Nanobody variants against a BACON domain-containing protein

The starting design is a nanobody (VHH) that lies across the strands of a BACON domain-containing protein from a Bacteroidota bacterium, with its framework against a target loop. Nothing here is measured: every structure and every outcome is a computed prediction.

Target sequence: MLKQTFLLILVILSLSACEKNDDKHVKYLVTDSESGFNVTYRNSSGATVSEEITVASTEDEWTYTYKAEKGDIVYVSAIYKDINSKIKVAILINGKVYKQASSKYDTINFVTVSGTIAY

Starting nanobody: QVQLQESGGGLVQPGGSLRLSCAASGSITDDTDVGWYRQAPGKQREPVAISLLGSINKYAEPVKGRFTISRDNAQNKVYLQMNSLKPEDTAVYYCWLLPIDSDEPSWGQGTQVTVSS

The two are predicted to dock like this:
Amino acid sequence: MLKQTFLLILVILSLSACEKNDDKHVKYLVTDSESGFNVTYRNSSGATVSEEITVASTEDEWTYTYKAEKGDIVYVSAIYKDINSKIKVAILINGKVYKQASSKYDTINFVTVSGTIAY
Amino acid sequence: QVQLQESGGGLVQPGGSLRLSCAASGSITDDTDVGWYRQAPGKQREPVAISLLGSINKYAEPVKGRFTISRDNAQNKVYLQMNSLKPEDTAVYYCWLLPIDSDEPSWGQGTQVTVSS
Repeated sequence: MLKQTFLLILVILSLSACEKNDDKHVKYLVTDSESGFNVTYRNSSGATVSEEITVASTEDEWTYTYKAEKGDIVYVSAIYKDINSKIKVAILINGKVYKQASSKYDTINFVTVSGTIAY
Repeated sequence: QVQLQESGGGLVQPGGSLRLSCAASGSITDDTDVGWYRQAPGKQREPVAISLLGSINKYAEPVKGRFTISRDNAQNKVYLQMNSLKPEDTAVYYCWLLPIDSDEPSWGQGTQVTVSS
């Protein structure tokens, strides 16, 4: 009786440890844009998608959210026509900023944030 | 840090063609973004062509239909085929690449293209 109860507890604990949920909820975020932009991103299927985004105000946000796993590539790039545009791009994993960047005037006309989910 | 070297520039007549090459010291994969910028004297640097994640190619409006970006990952090279060249295409052309996990692009030193009429 005691040995069987202890074995059941061990099985439950090992199932709980095996069930530990390391879900990676990825959010791409583009904000602070003063004008329209093209966004290119890696979607939930691992495909590369490109969309033209219109902006009515700097308070507008573009987002894309999906569940990913360790080892997956996260990627978002915003391309804007006006080299002096203000734009911010971020990737959040489980609500925490993973990486972010803002436009760098007079150098390039895009902002890219990317990486491999390490953990 | 990846080093880049452009080649294939030169003097060409209007309507001519050139193929620019960019050799990278490091590996290029389908997950490496690549592109070309140009800068004419007295002008701001401007985009020419961009290839995102090996599948999305975009071109600046003045070069659409005339220029084609391509790459050879096995040889660590990026190309720009320039057809129907015009005097306004005269500039220094720079390649760049941005691997996954990098915060900033690597840039080449540039190659001069001169289209003289």

Residues are numbered sequentially along each chain, not by an antibody scheme. In CDR1, Asp31 forms a salt bridge with target Arg42, and Asp33 hydrogen-bonds to target Tyr75. In CDR2, Leu52 rests on target Thr40, Leu53 on target Thr48 and Tyr75, and Lys58 on target Asn38. In CDR3, Trp96, Leu98 and Ile100 meet target Phe110, Thr112 and Ile73, respectively, while Asp101 hydrogen-bonds to target Lys99 and Thr116. Framework residues Tyr37, Pro47 and Trp107 cover the target loop at Ile108 and Asn109. All edits are to the nanobody.

1. Ser55 to Ala, in CDR2, scores level with the starting design. Serine only grazes target Thr48, whereas the alanine methyl settles against it. Other contacts drop out, including the hydrogen bond from binder Lys58 to target Ser50, which may cancel the gain. The starting design remains the working design.

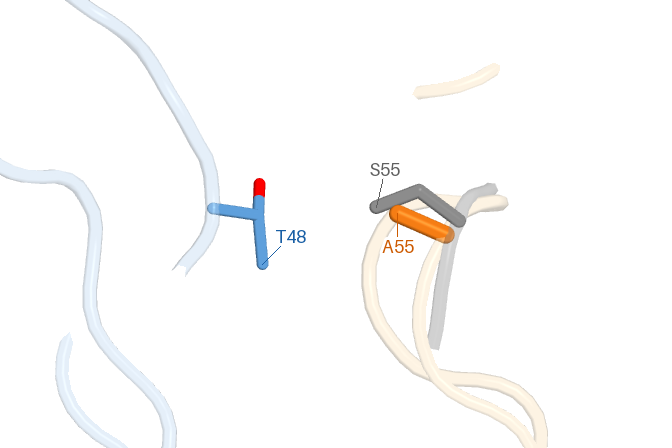
Ser55 to Ala beside target Thr48, with the old side chain in gray, the new one in orange and the target in blue. These views use one predicted model apiece and draw its polar contacts as dashes; only those that persist from model to model count as bonds in the text.

2. Lys58 to Phe, in CDR2, is predicted to boost binding. Lysine lies against target Asn38 and hydrogen-bonds to target Ser50. Phenylalanine gives up that bond, keeps Asn38 and reaches target Ile79, while binder Ile50 loses contact with Ile79 and binder Ile56 with target Thr48. An aromatic ring probably suits this partly nonpolar patch better than a flexible, charged chain. Phe58 enters the working design.

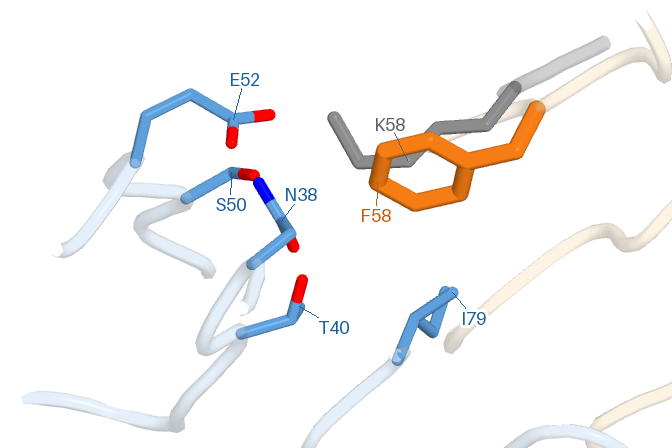
Lys58 to Phe, with target Asn38, Thr40, Ser50, Glu52 and Ile79.

3. Leu52 to Asp, in CDR2, scores far below the working design. Leucine sits on target Thr40, but the variant cannot be placed reliably on the target, so its contacts are unknown. A plausible cause is the cost of burying a carboxylate where a hydrocarbon side chain covers the strand. Leu52 stays.

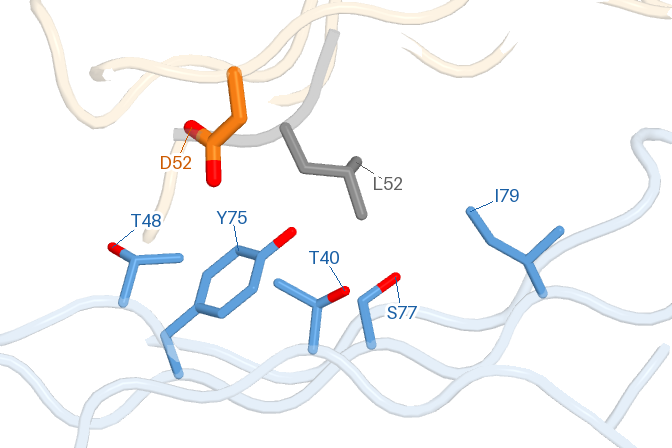
Leu52 to Asp, overlaid on the earlier design's pose, with target Thr40, Thr48, Tyr75, Ser77 and Ile79.

4. Asp101 to Gly, in CDR3, is favored by the calculation. In the working design, aspartate leans on target Gly115 and hydrogen-bonds to the backbone of target Thr116. Glycine instead uses its own backbone to bond with target Lys99 and Ser114. Removing the side chain may let the loop fit more closely along these strands. Gly101 is carried forward with Phe58.

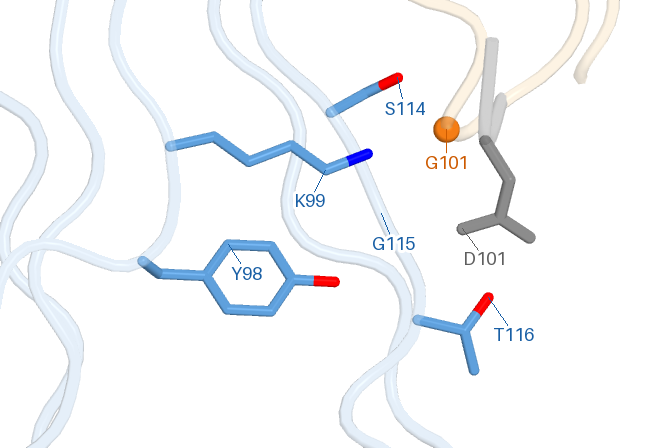
Asp101 to Gly, with target Tyr98, Lys99, Ser114, Gly115 and Thr116.

5. Asp31 to Asn, in CDR1, leaves predicted binding about the same. The neutral amide gives up the salt bridge to target Arg42 and only brushes that residue and target Ile73. Binder Ile56 also leaves target Ser50. The charge pair seems to add little on balance, and the edit is not kept.

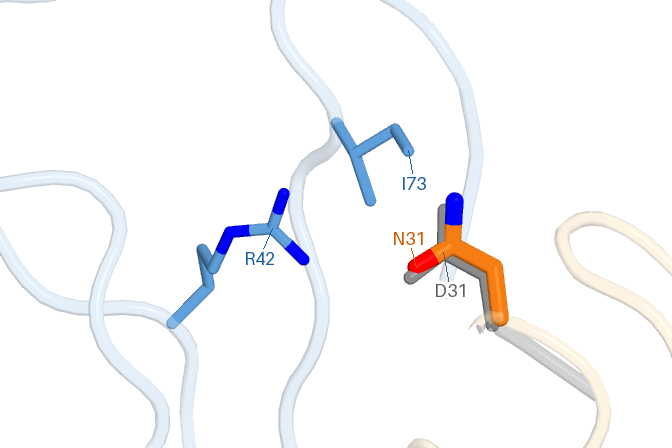
Asp31 to Asn, with target Arg42 and Ile73.

6. Asp33 to Pro, in CDR1, is predicted to diminish binding sharply. Aspartate both touches target Tyr75 and hydrogen-bonds to it. Proline touches target Tyr75, Phe110 and Thr112, and binder Leu53 gains contacts too, but the hydrogen bond is gone. The added packing apparently cannot replace the carboxylate, and the ring may also strain the backbone. Asp33 stays.

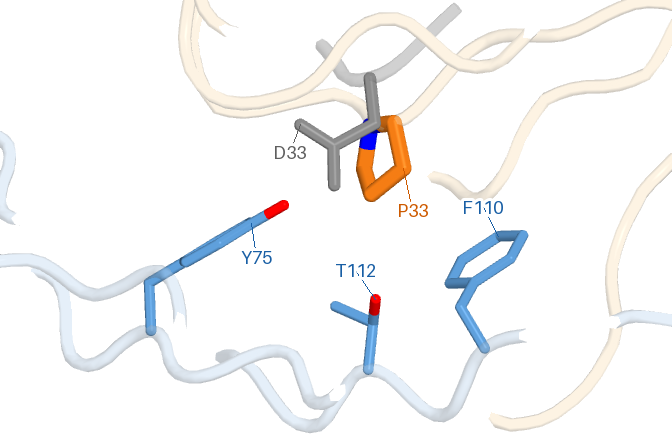
Asp33 to Pro, with target Tyr75, Phe110 and Thr112.

7. Asp33 to Thr scores below the working design. Threonine keeps a hydrogen bond to target Tyr75 but no longer rests against it. Binder Leu53 and Ile56 gain contacts, while binder Tyr37 loses a hydrogen bond to target Asn109. A neutral hydroxyl may be a poorer partner for Tyr75 than a carboxylate. The edit is dropped.

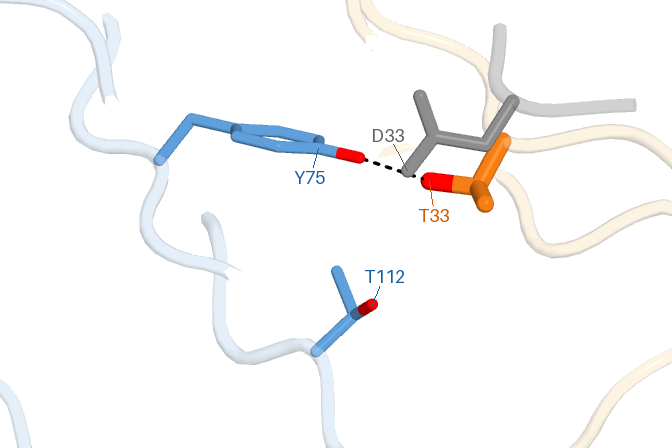
Asp33 to Thr, with target Tyr75 and Thr112.

8. Ser55 to Ala, now alongside Phe58 and Gly101, is neither favored nor disfavored. Alanine again closes up against target Thr48, this time with no losses elsewhere, which suggests that this small contact is worth little. Ser55 stays.

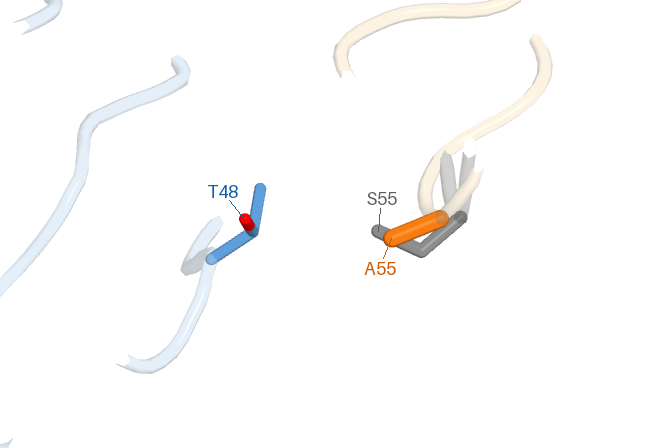
Ser55 to Ala, with target Thr48.

9. Asp33 to Ser is strongly disfavored by the calculation. Like threonine, serine holds the hydrogen bond to target Tyr75 without the packing. Binder Ile100 also shifts from target Ser114 to Tyr75. A hydrogen bond alone appears insufficient, so aspartate's charge or shape probably matters. The working design is unchanged.

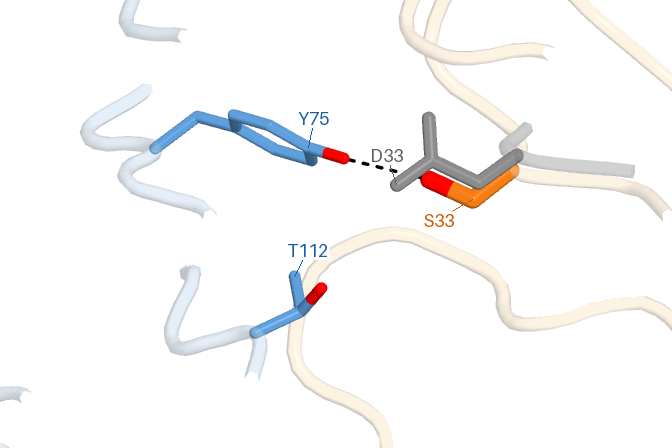
Asp33 to Ser, with target Tyr75 and Thr112.

10. Leu53 to Ile, in CDR2, scores on a par with the working design. Isoleucine stays on target Tyr75 but lets go of target Thr48. Binder Asp33 gains a hydrogen bond to target Thr112, and binder Asp31 leaves target Ile73. Either aliphatic shape seems adequate beside the tyrosine, and Leu53 is retained.

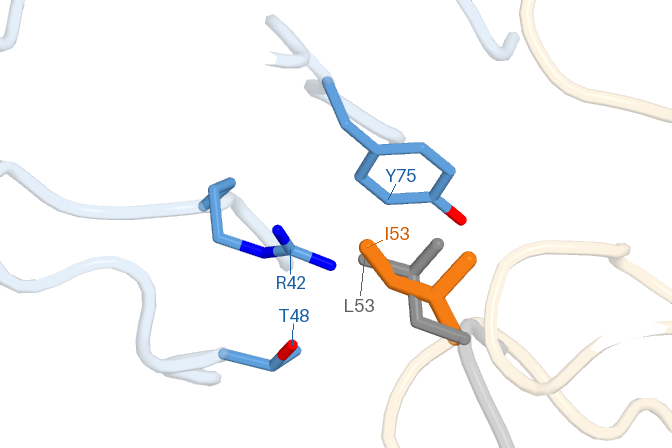
Leu53 to Ile, with target Arg42, Thr48 and Tyr75.

11. Leu52 to Val is predicted to diminish binding. Valine keeps target Thr40 and adds target Tyr75, and binder Ser55 settles onto target Thr48, so the contacts do not explain the decline. Together with the aspartate variant, this suggests that leucine's shape matters as well as its nonpolar character. The edit is discarded.

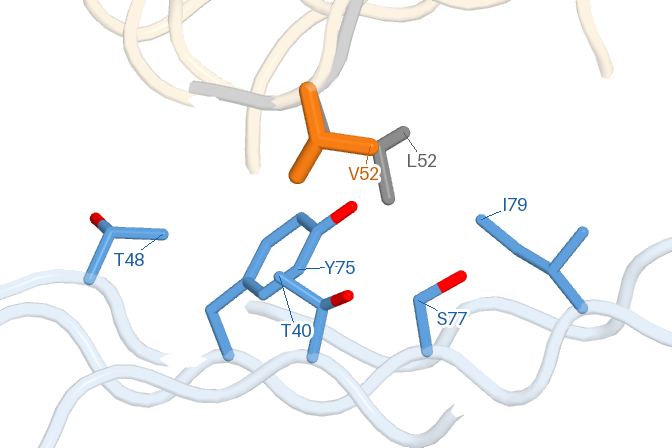
Leu52 to Val, with target Thr40, Thr48, Tyr75, Ser77 and Ile79.

12. Ser55 to Gln makes no clear difference to predicted binding. Despite its length, glutamine skims target Thr48 just as serine does, and binder Asp31 loses contact with target Ile73. The position seems peripheral, and it remains serine.

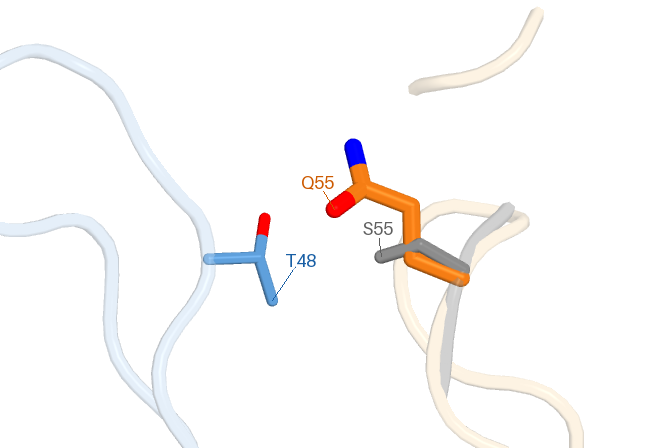
Ser55 to Gln, with target Thr48.

13. Gly101 to Lys scores far below the working design. Glycine's backbone hydrogen bonds to target Lys99 and Ser114 disappear, leaving only glancing contact with target Lys99 and Thr116. Binder Ile100 picks up a backbone bond to Ser114 and contact with target Tyr75, without making up the loss. As with aspartate, a side chain may obstruct the loop's approach, and a positive charge near Lys99 could add repulsion. Gly101 stays.

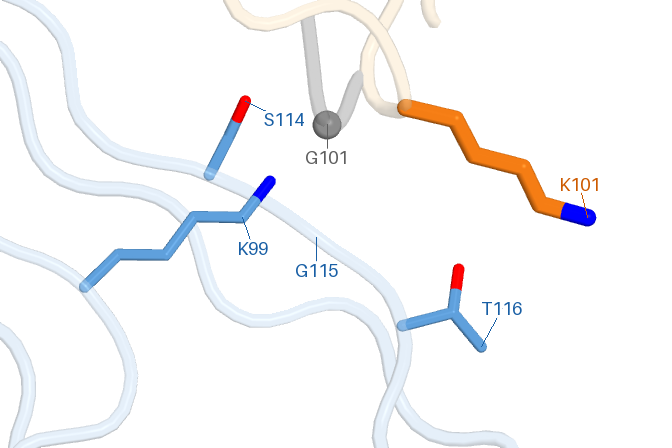
Gly101 to Lys, with target Lys99, Ser114, Gly115 and Thr116.

14. Glu104 to Asp, in CDR3, is neutral in the calculation. Glutamate forms a salt bridge with target Lys104, whereas the shorter aspartate finds no lasting partner. Binder Asp31 again leaves target Ile73. This salt bridge also appears dispensable, and the edit is not adopted.

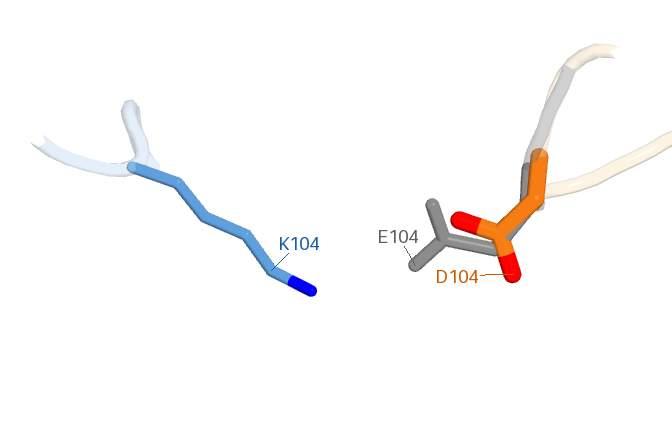
Binder Glu104 to Asp, with target Lys104.

15. Pro105 to Glu, in CDR3, is predicted to diminish binding greatly. Proline lightly touches target Ile108 and Phe110, and glutamate grazes only Ile108. Binder Tyr37 loses a hydrogen bond to target Asn109, and binder Asp31 its contact with target Ile73. A charge beside this hydrophobic patch is probably costly and may unsettle the framework contact. The edit is set aside.

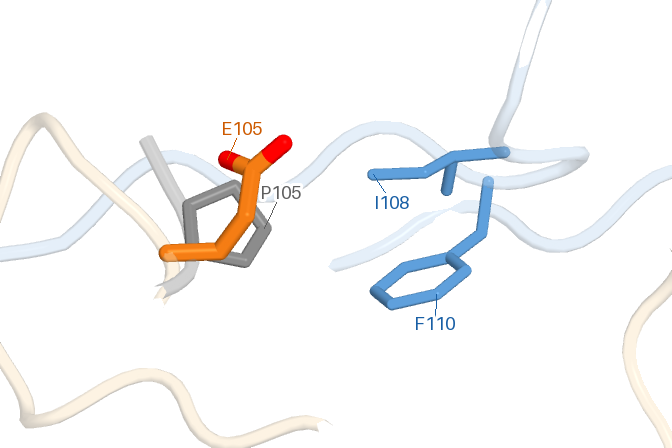
Pro105 to Glu, with target Ile108 and Phe110.

16. Phe58 to Arg is heavily disfavored. Arginine keeps target Asn38 and forms a salt bridge with target Glu52, but loses target Ile79. Lysine also misses Ile79, so covering that nonpolar side chain seems worth more than the polar bond either basic residue offers. Phe58 stays.

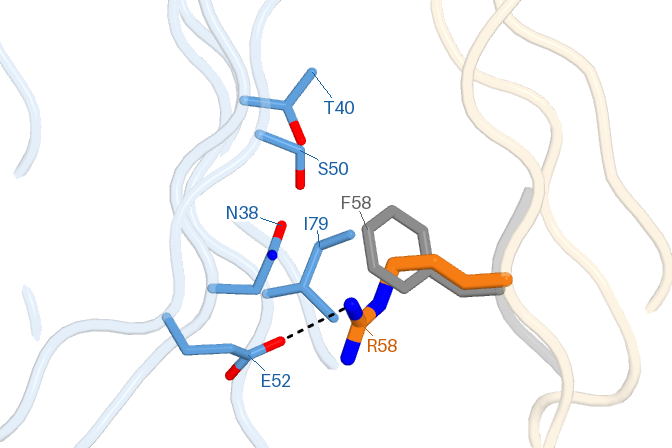
Phe58 to Arg, with target Asn38, Thr40, Ser50, Glu52 and Ile79.

17. Pro105 to Leu scores above the working design. Where proline hardly reaches target Ile108 and Phe110, leucine packs against the Phe110 ring, which binder Ile50 and Trp96 also contact. The longer nonpolar side chain likely extends this hydrophobic cluster, as glutamate cannot. Leu105 is kept.

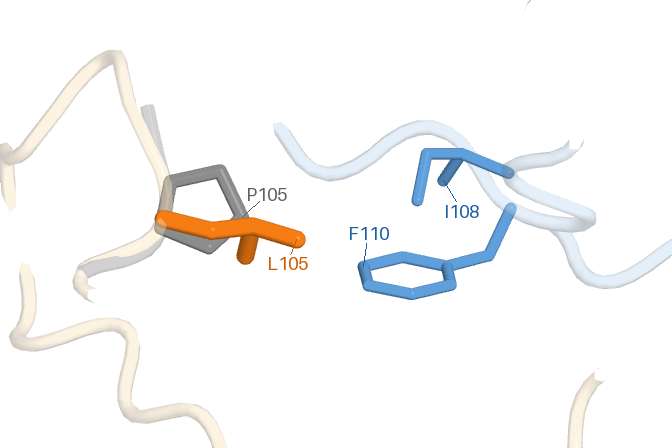
Pro105 to Leu, with target Ile108 and Phe110.

The best design overall combines Lys58 to Phe, Asp101 to Gly and Pro105 to Leu. It scores far above the starting design, and its interface is predicted with confidence.

Final nanobody: QVQLQESGGGLVQPGGSLRLSCAASGSITDDTDVGWYRQAPGKQREPVAISLLGSINFYAEPVKGRFTISRDNAQNKVYLQMNSLKPEDTAVYYCWLLPIGSDELSWGQGTQVTVSS

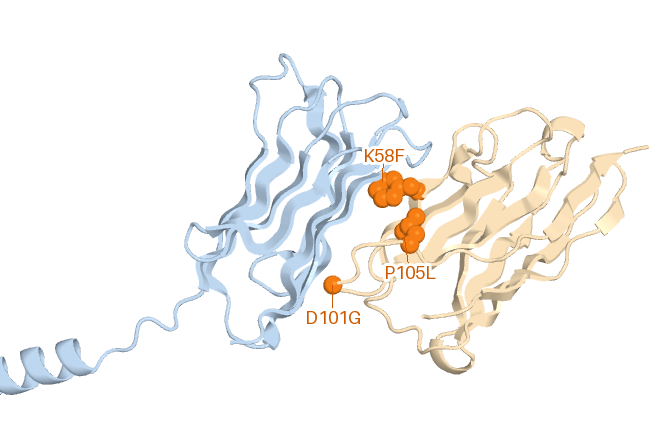
The final complex, with the target in pale blue, the nanobody in pale orange and the changes at positions 58, 101 and 105 as orange spheres.

In this model, binder Asp103 also forms a salt bridge with target Lys99, and framework residues Gln44 and Arg45 join the contact with the target loop around Asp106 and Thr107. No variant isolates these contributions.

For this target, the predictions favor a binder that covers the nonpolar groups on its strands: an aromatic ring at 58 against target Ile79, leucine at 105 against target Phe110, and leucine at 52 over target Thr40. They also favor aspartate at 33 as the partner of target Tyr75, and glycine at 101, whose backbone bonds to target Lys99 and Ser114. Binder positions 31, 53, 55 and 104 tolerate the substitutions tried, without predicted gain. The calculations disfavor charged replacements at 52, 58, 101 and 105, valine at 52, and proline or a small hydroxyl residue at 33, even where the edit brings new contacts.